Side-chain changes in a nanobody against a ModE family regulator

The target is a ModE family transcriptional regulator from Sphingomonadaceae.

Target sequence: MSVATSGGAPRARLRTSARNQLYGMVTAIVHGPINAEVGLLVNDRIVIDALVTNTSVEALGLHPGGTAVALIKSSFITLLDDVPGLRLSARNLIGGTIVAIIEGPVESEVVVDIGEETELAAVVTTQSLKDMGLAIGRTTLAAFKASHVILATEA

Starting nanobody, numbered sequentially rather than by an antibody scheme: EVQLVESGGGVVQPGGSLRLSCAASGFTGDDEKSYWYRQAAGIERELIASIHEADDENYVDSVKGRFTISRDNSENTMYLQMNSLRAEDTGLYYCATTRRYGYYRIQVWGQGTLVTVSS

In silico complex, binder last:
Amino acid sequence: MSVATSGGAPRARLRTSARNQLYGMVTAIVHGPINAEVGLLVNDRIVIDALVTNTSVEALGLHPGGTAVALIKSSFITLLDDVPGLRLSARNLIGGTIVAIIEGPVESEVVVDIGEETELAAVVTTQSLKDMGLAIGRTTLAAFKASHVILATEA
Amino acid sequence: EVQLVESGGGVVQPGGSLRLSCAASGFTGDDEKSYWYRQAAGIERELIASIHEADDENYVDSVKGRFTISRDNSENTMYLQMNSLRAEDTGLYYCATTRRYGYYRIQVWGQGTLVTVSS
């Protein structure tokens, strides 16, 4: 059984290749013609958006007040500096403090504490780590698209 | 910074009614969605109702037909009308809203108002 590095609830861990597993409560579902935007409240404060098919909403039994887990691959998380006036099409943008770096020759894993005992793991190229001056204790923004969030429910 | 203040809680007999209010102040960002939660002693806080804009309400099954969420934008206030109250409705009631500050999305909570349903 893998241990999720992003923190989260004491619920059962899913066996997936996604490094980030964030349990939360569904607070809103907004349907478009094919897809729905699902809001997931993590740890009573952090809101994560997922864009999933309407068929998936039905199949997973997603409803306001229900529990779901967000799965996010670490390679889908982009780290960036907090620049005033920055605009992104990625719906999820969460600030935090770097608490661990596992440096490899080509790629490095950066663990970001986003508050409320929740962490996100991002994989970046080691050259980007150096070019940006990412270091433990520094703040960063973690960005990822709503369409890159996979939602799961427990059976 | 947004501050939410609940009011209207109190003691009521079974079958009675209460109207809770949630006044928002200090807001300068986008107001996306608003919610009522409740928490009984010894259990987790549960979402009971939500409203998106003035006329898009949702309820959990345990309160459907008894509770009504509404919003008065001219007073920047959200309401929860609670009818046919039962002992099981006893608990601390919180309002909450999801706010956007630039590209950050967070949920802001009130401090809660106590509802006690007892004979």

Every complex described here is a computed model, and every binding outcome is a prediction rather than a measurement.

Q: Trial 1 makes the change K33W in the binder's CDR1, where Lys33 rests against target Ala28. What does a large aromatic ring do here?

A: The variant is predicted to bind more tightly and becomes the parent sequence, the base for further changes. Trp33 keeps the contact with target Ala28 and also reaches Val30, probably covering this nonpolar stretch of strand better than lysine can.

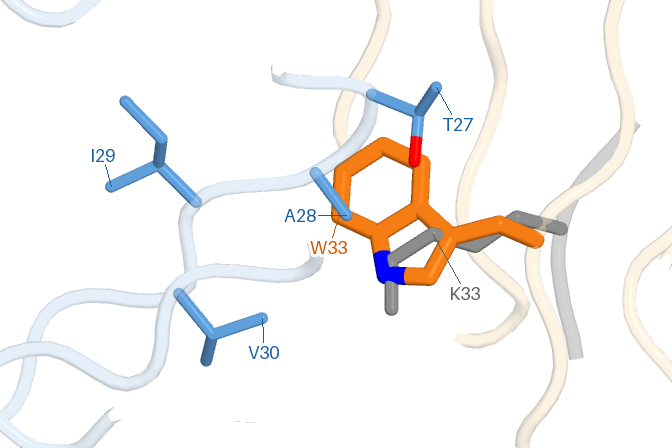
K33W, with the old side chain in gray, the new one in orange, and target residues including Ala28 and Val30 in blue. These views use one predicted model apiece and draw its polar contacts as dashes; the text goes by what most predictions agree on, which may be fewer bonds.

Q: Arg105 in CDR3 packs against target Val47, pairs with its backbone, and forms a salt bridge with Asp49, close to the target's positive Arg91. How does R105I fare in trial 2?

A: Predicted binding is about the same, so the parent sequence stays. Ile105 retains both interactions with Val47. Losing the salt bridge may be offset by relief from charge repulsion.

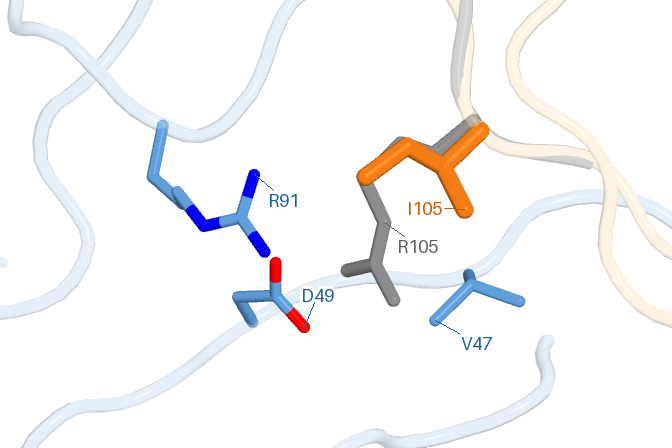
R105I beside target Val47, Asp49 and Arg91.

Q: Trial 3 combines Y103I and Q107S in CDR3. Tyr103 lies against target Asp82, Val83, Leu86, Leu93 and Leu141 and hydrogen-bonds to the backbone of Val83, Gly85 and Leu86. Gln107 touches target Leu41 and pairs with the backbone of target Arg45. What follows from shortening both?

A: This design is predicted to bind far more weakly and is dropped. It cannot be placed reliably on the target, so its contacts are unknown, and neither change can be blamed alone.

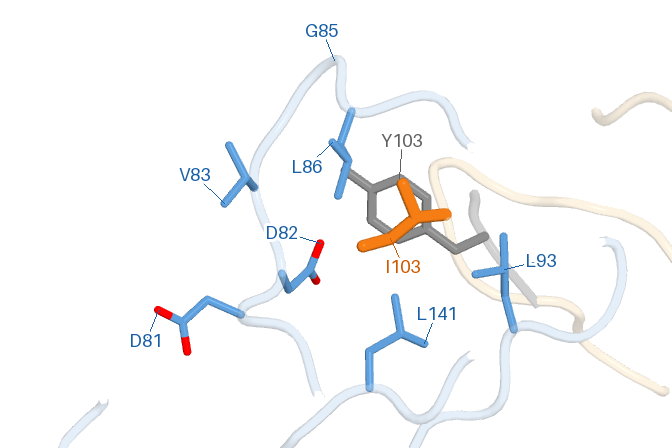
Y103I among target Asp82, Leu86, Leu93 and Leu141.

Q: Trial 4 makes W33V, Y35K, T98I and R100W. In CDR1, Trp33 covers target Ala28 and Val30, while Tyr35 touches and hydrogen-bonds to target Thr27. In CDR3, Thr98 meets target Val47 and Arg100 lies near target Arg91. What happens?

A: Much weaker binding is predicted, with no dependable model of the complex, and the parent sequence stands. Removing both aromatic contacts from CDR1 is one possible cause.

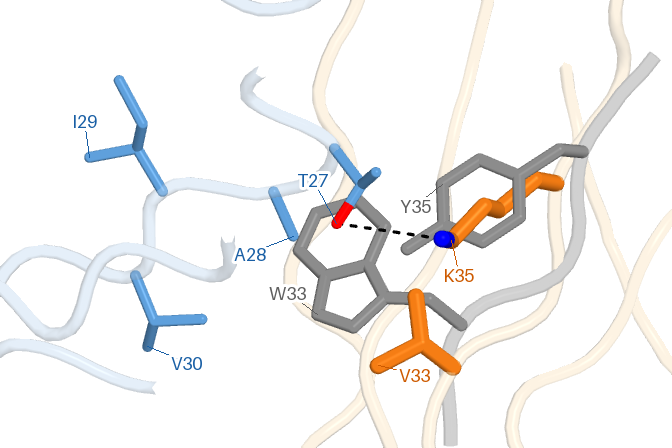
W33V and Y35K facing target Thr27, Ala28 and Val30.

Q: Trial 5 brings D30S, Y103G, R105K and Q107M. Binder Asp30 in CDR1 has no steady partner. Tyr103 covers the target's leucine cluster, Arg105 engages target Val47 and Asp49, and Gln107 meets target Leu41. What is the net effect?

A: The variant is predicted to bind more weakly and is set aside. Gly103 only grazes target Leu93, Lys105 keeps the salt bridge, Met107 touches target Leu41 and Val47, and Ser30 stays free. Binder Trp109 shifts its packing from target Asp44 to Leu41. The lost tyrosine contacts or this shift could contribute, but neither is isolated.

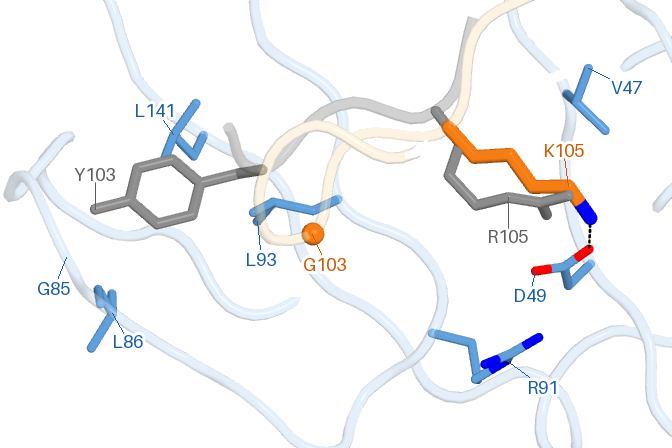
R105K and Y103G with target Val47, Asp49, Leu86 and Leu93.

Q: In trial 6, W33F and Y35M alter the residues over target Thr27, Ala28 and Val30, while R100D and R105E reverse two charges near target Arg91, including the partner of Asp49. How does the binder respond?

A: It is predicted to bind far more weakly, and the changes are discarded. No trustworthy placement emerges. Acidic side chains might be repelled by target Asp49, though the CDR1 changes could matter as much.

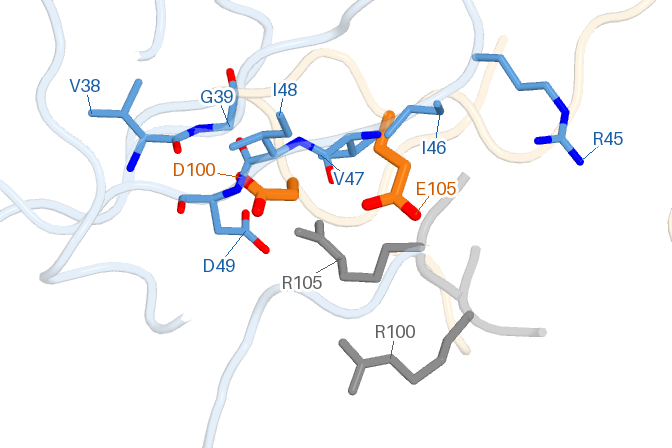
R105E and R100D, overlaid on the earlier design's pose, near target Val47 and Asp49.

Q: Ile106 in CDR3 leans on target Arg45. Does making it polar with I106N matter in trial 7?

A: The prediction hardly moves, and Ile106 stays. Asn106 touches the same arginine, suggesting that this contact does not require a hydrophobic side chain. Binder Arg100 also no longer sits close to target Arg91.

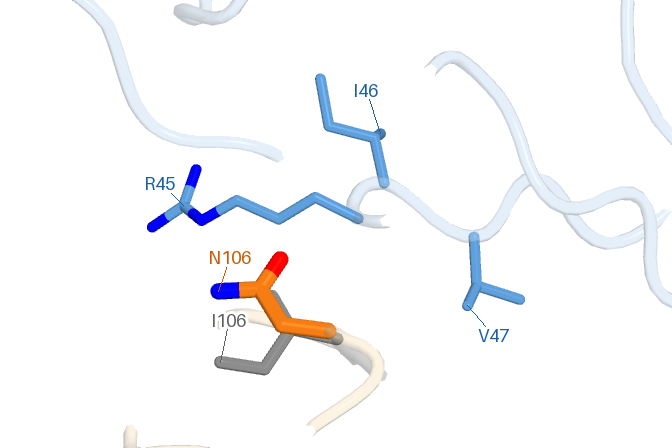
I106N next to target Arg45, Ile46 and Val47.

Q: Trial 8 tests Q107D alone, at the residue that touches target Leu41 and pairs with the backbone of target Arg45. What does an acid do here?

A: The design is predicted to bind much more weakly and is not kept. Its position on the target is uncertain, but aspartate may be too short to pack against Leu41 and would bring negative charge near target Asp44.

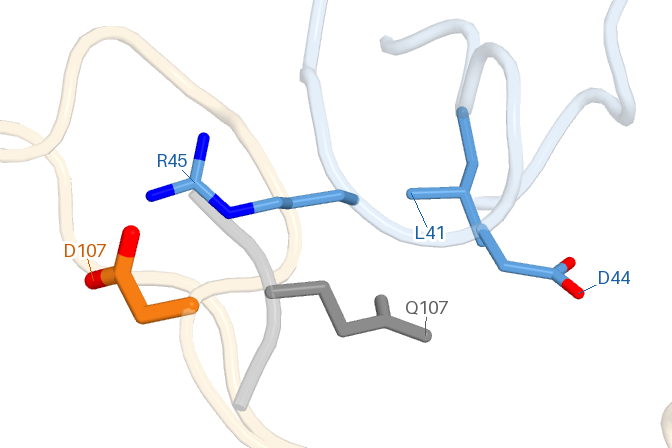
Q107D, overlaid on the earlier design's pose, with target Leu41, Asp44 and Arg45.

Q: Trial 9 combines W33L, Y104N, R105M and Q107H. Tyr104 in CDR3 rests on target Ile94, Gly95 and Leu141. The other positions supply contacts with target Ala28, Val30, Val47, Asp49, Leu41 and Arg45. What results?

A: Predicted binding falls sharply, leaving the parent sequence in place. Without a reliable complex, the loss cannot be traced to any single change.

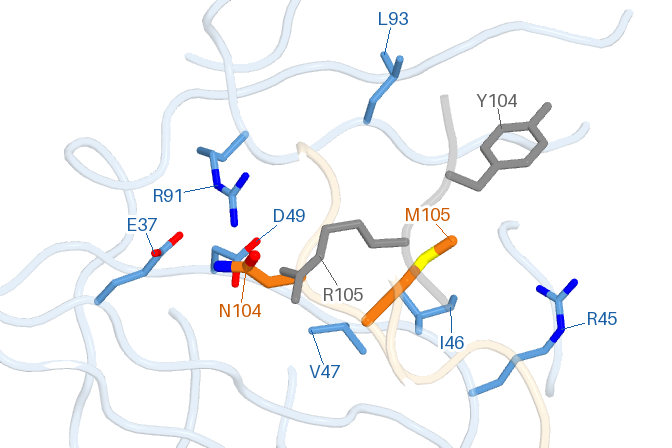
Y104N and R105M, overlaid on the earlier design's pose, near target Val47, Asp49 and Leu93.

Q: Trial 10 makes Y103R, replacing the ring that spans the target's Asp82 loop and leucine cluster. How does arginine compare?

A: It is predicted to bind about equally well, and Tyr103 is retained. Arg103 forms a salt bridge with target Asp82, hydrogen-bonds to the backbone of Val83 and Leu86, and lies along Leu86, Leu93 and Leu141. Its long stem and polar tip apparently cover both of tyrosine's roles.

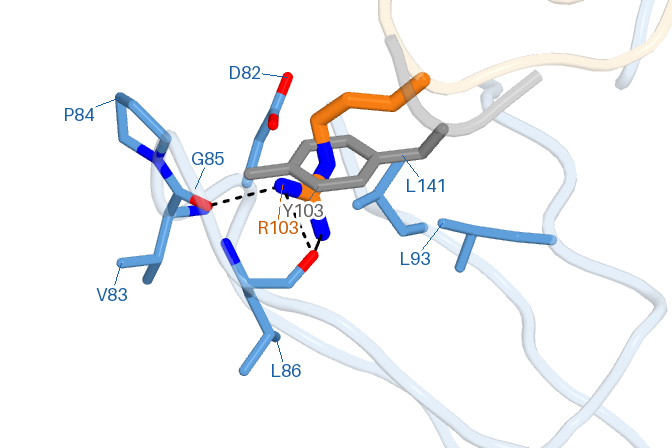
Y103R with target Asp82, Val83, Leu86, Leu93 and Leu141.

Q: Trial 11 makes Y35Q and Y104Q. Tyr35 hydrogen-bonds to and rests on target Thr27, and Tyr104 covers target Ile94, Gly95 and Leu141. What comes of swapping both rings for amides?

A: The pair is predicted to bind more weakly and is not carried forward. Gln35 scarcely reaches Thr27, Gln104 keeps only Ile94, and binder Gln107 gains packing against target Arg45. From this trial alone, either missing ring could explain the loss.

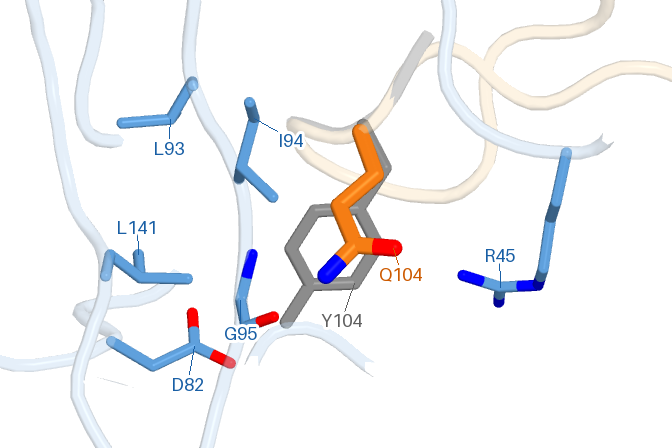
Y104Q near target Leu93, Ile94, Gly95 and Leu141.

Q: Trial 12 enlarges the ring over target Ile94, Gly95 and Leu141 with Y104W. What does the extra bulk do?

A: Weaker binding is predicted, so the parent sequence holds. Trp104 keeps only the Ile94 contact, which suggests that the larger ring fits poorly against this strand.

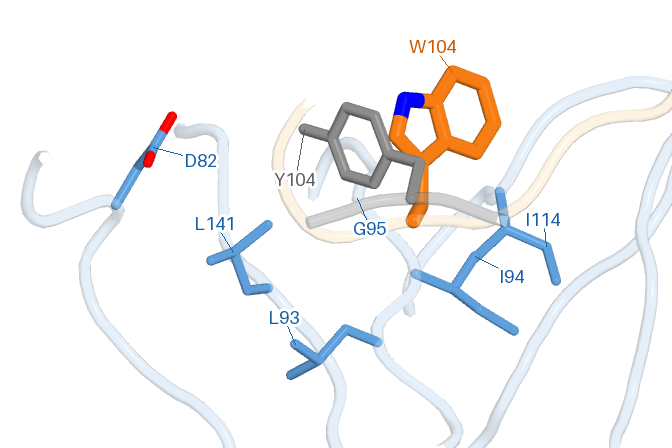
Y104W beside target Ile94, Gly95 and Leu141.

Q: Trial 13 pairs I106V with Q107M. Ile106 touches target Arg45, while Gln107 pairs with that residue's backbone and meets target Leu41. How do these replacements fare?

A: The variant is predicted to bind far more weakly and is dropped. It has no well-defined placement. Pairing with the target strand may be disturbed, though the two changes are not separated here.

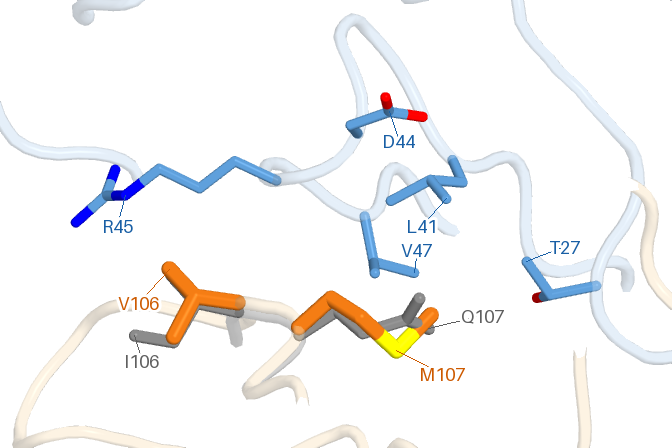
Q107M and I106V with target Leu41, Asp44, Arg45 and Val47.

Q: Trial 14 makes Y104Q by itself, again removing the ring from target Ile94, Gly95 and Leu141. What happens with binder Tyr35 left in place?

A: This design is predicted to bind more tightly and becomes the parent sequence. Gln104 touches Ile94 and hydrogen-bonds to the backbone of Gly95, a polar contact that may suit this strand better than a ring does. Binder Tyr103 trades its bonds to target Gly85 and Leu86 for one to Asp82. Trial 11 differs only by Y35Q, which points to losing Tyr35 as the cost there.

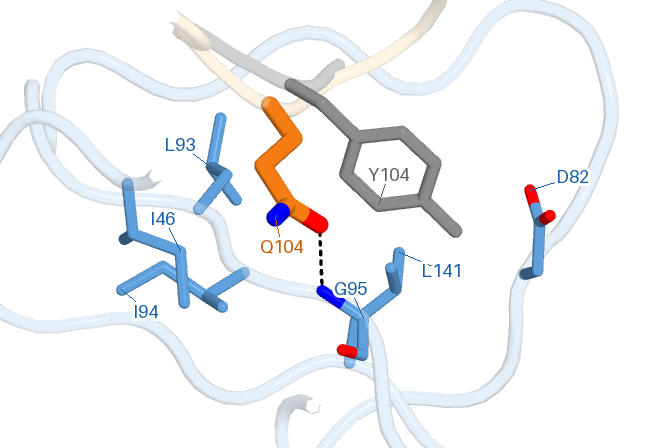
Y104Q with target Ile94, Gly95 and Leu141.

Q: Trial 15 applies Q107M alone to the new parent sequence, where Gln107 still meets target Leu41 and the backbone of target Arg45. What does a nonpolar side chain of similar length do?

A: Binding is predicted to be far weaker, and Gln107 stays. Met107 keeps both contacts and adds packing on target Arg45, while binder Trp109 gains Leu41. Elsewhere, binder Tyr35 loses its hydrogen bond to target Thr27, and Tyr103 swaps its bond to target Asp82 for one to Leu86. The binder may shift subtly, but these contacts do not readily explain so large a loss.

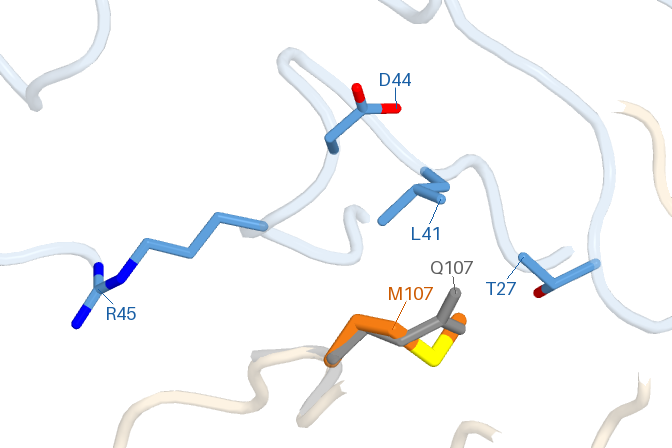
Q107M with target Thr27, Leu41, Asp44 and Arg45.

Q: Trial 16 combines N58E and R105K. Asn58 in CDR2 has no steady contact, and Arg105 engages target Val47 and Asp49 near Arg91. What is the result?

A: The variant is predicted to bind more tightly, and both changes enter the parent sequence. Lys105 preserves arginine's contacts, and Glu58 just brushes target Pro64. Binder Arg100 now also forms a salt bridge with Asp49, while Tyr103 bonds to target Leu86 in place of Asp82. The slimmer lysine may make room for Arg100, although neither change is tested alone.

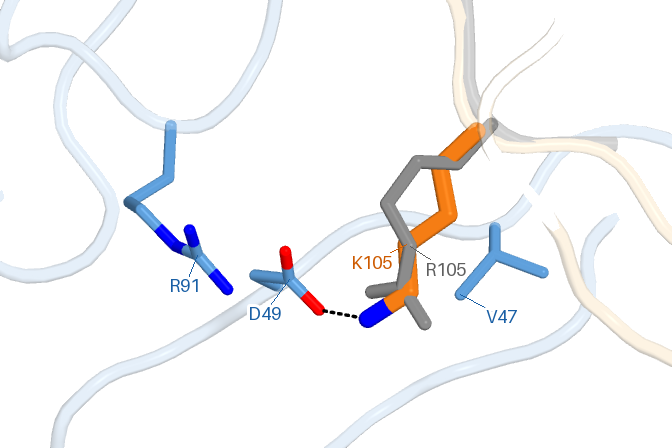
R105K beside target Val47, Asp49 and Arg91.

Q: Trial 17 makes G29L, G102R, Y103G and I106V. Gly29 in CDR1 and Gly102 in CDR3 lack steady contacts. Tyr103 covers the target's leucine cluster and bonds to the backbone of Val83 and Leu86, and Ile106 touches target Arg45. How does this balance out?

A: Tighter binding is predicted, and this becomes the parent sequence. Arg102 forms a salt bridge with target Asp82. Gly103 only grazes target Leu93, to which binder Gln104 moves its packing from Ile94. Val106 lightly touches target Arg45 and Val47, and Leu29 finds no steady partner. The new salt bridge, perhaps helped by a flexible glycine next door, may outweigh the lost ring, but the credit belongs to the set.

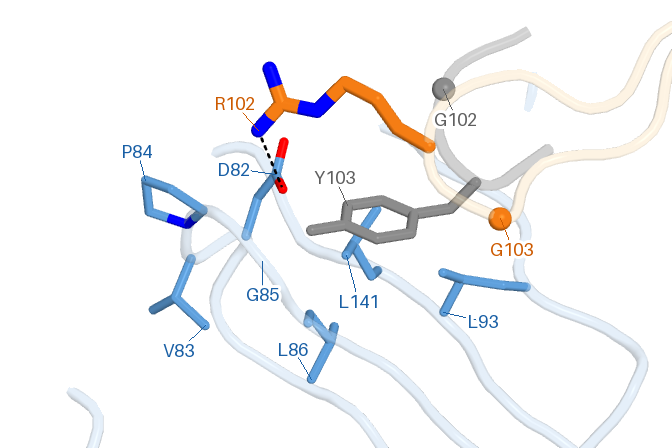
Y103G and G102R with target Asp82, Leu86, Leu93 and Leu141.

Q: Binder Glu58 makes only glancing contact with target Pro64. Does shortening it with E58D matter in trial 18?

A: Predicted binding is essentially unchanged, and Glu58 stays. Asp58 brushes the same proline, so side-chain length seems to matter little at this edge of the interface.

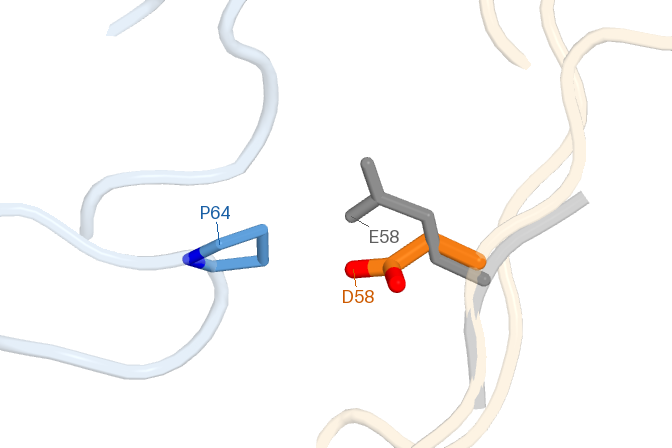
E58D near target Pro64.

The best design is that of trial 17, which carries G29L, K33W, N58E, G102R, Y103G, Y104Q, R105K and I106V. It is predicted to bind far more tightly than the starting nanobody, and its interface is modelled with confidence.

Final sequence: EVQLVESGGGVVQPGGSLRLSCAASGFTLDDEWSYWYRQAAGIERELIASIHEADDEEYVDSVKGRFTISRDNSENTMYLQMNSLRAEDTGLYYCATTRRYRGQKVQVWGQGTLVTVSS

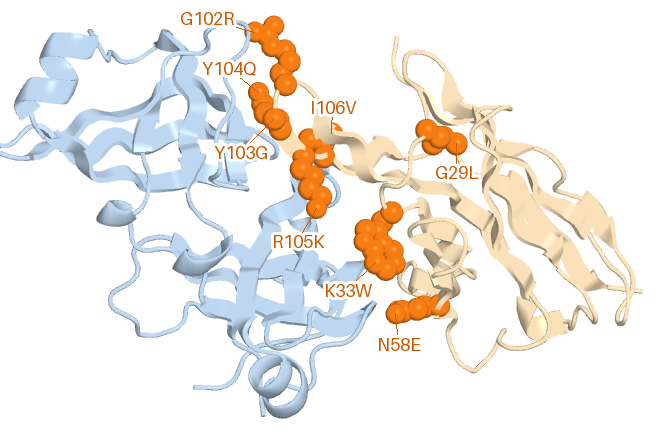
The whole final complex, with the target in pale blue, the binder in pale orange, and side chains that differ from the start as orange spheres.

The predictions favor a binder whose CDR3 pairs with a target strand, backbone to backbone, through Lys105 at target Val47 and Gln107 at target Arg45. They also favor aromatic residues in CDR1, with Trp33 over target Ala28 and Val30 and Tyr35 bonded to target Thr27. Framework contacts, which no trial changes directly, surround these: binder Tyr37 meets target Met25, binder Leu47 meets target Pro64 and Gly65, and binder Arg45 and Trp109 engage target Asp44.

Positive side chains in CDR3 appear to suit the target's acids, with Arg100 and Lys105 at Asp49 and Arg102 at Asp82, although isoleucine is tolerated at 105. Binder position 104 does best with glutamine, which reaches the backbone of target Gly95. Position 103 accepts tyrosine or arginine, and glycine in the combination that includes Arg102, while 58 and 106 allow some variety. The predictions argue against tryptophan at 104, giving up Tyr35, and replacing several established contacts across CDR1 and CDR3 at once. Above all they favor keeping Gln107, since every variant that replaces it is predicted to bind more weakly.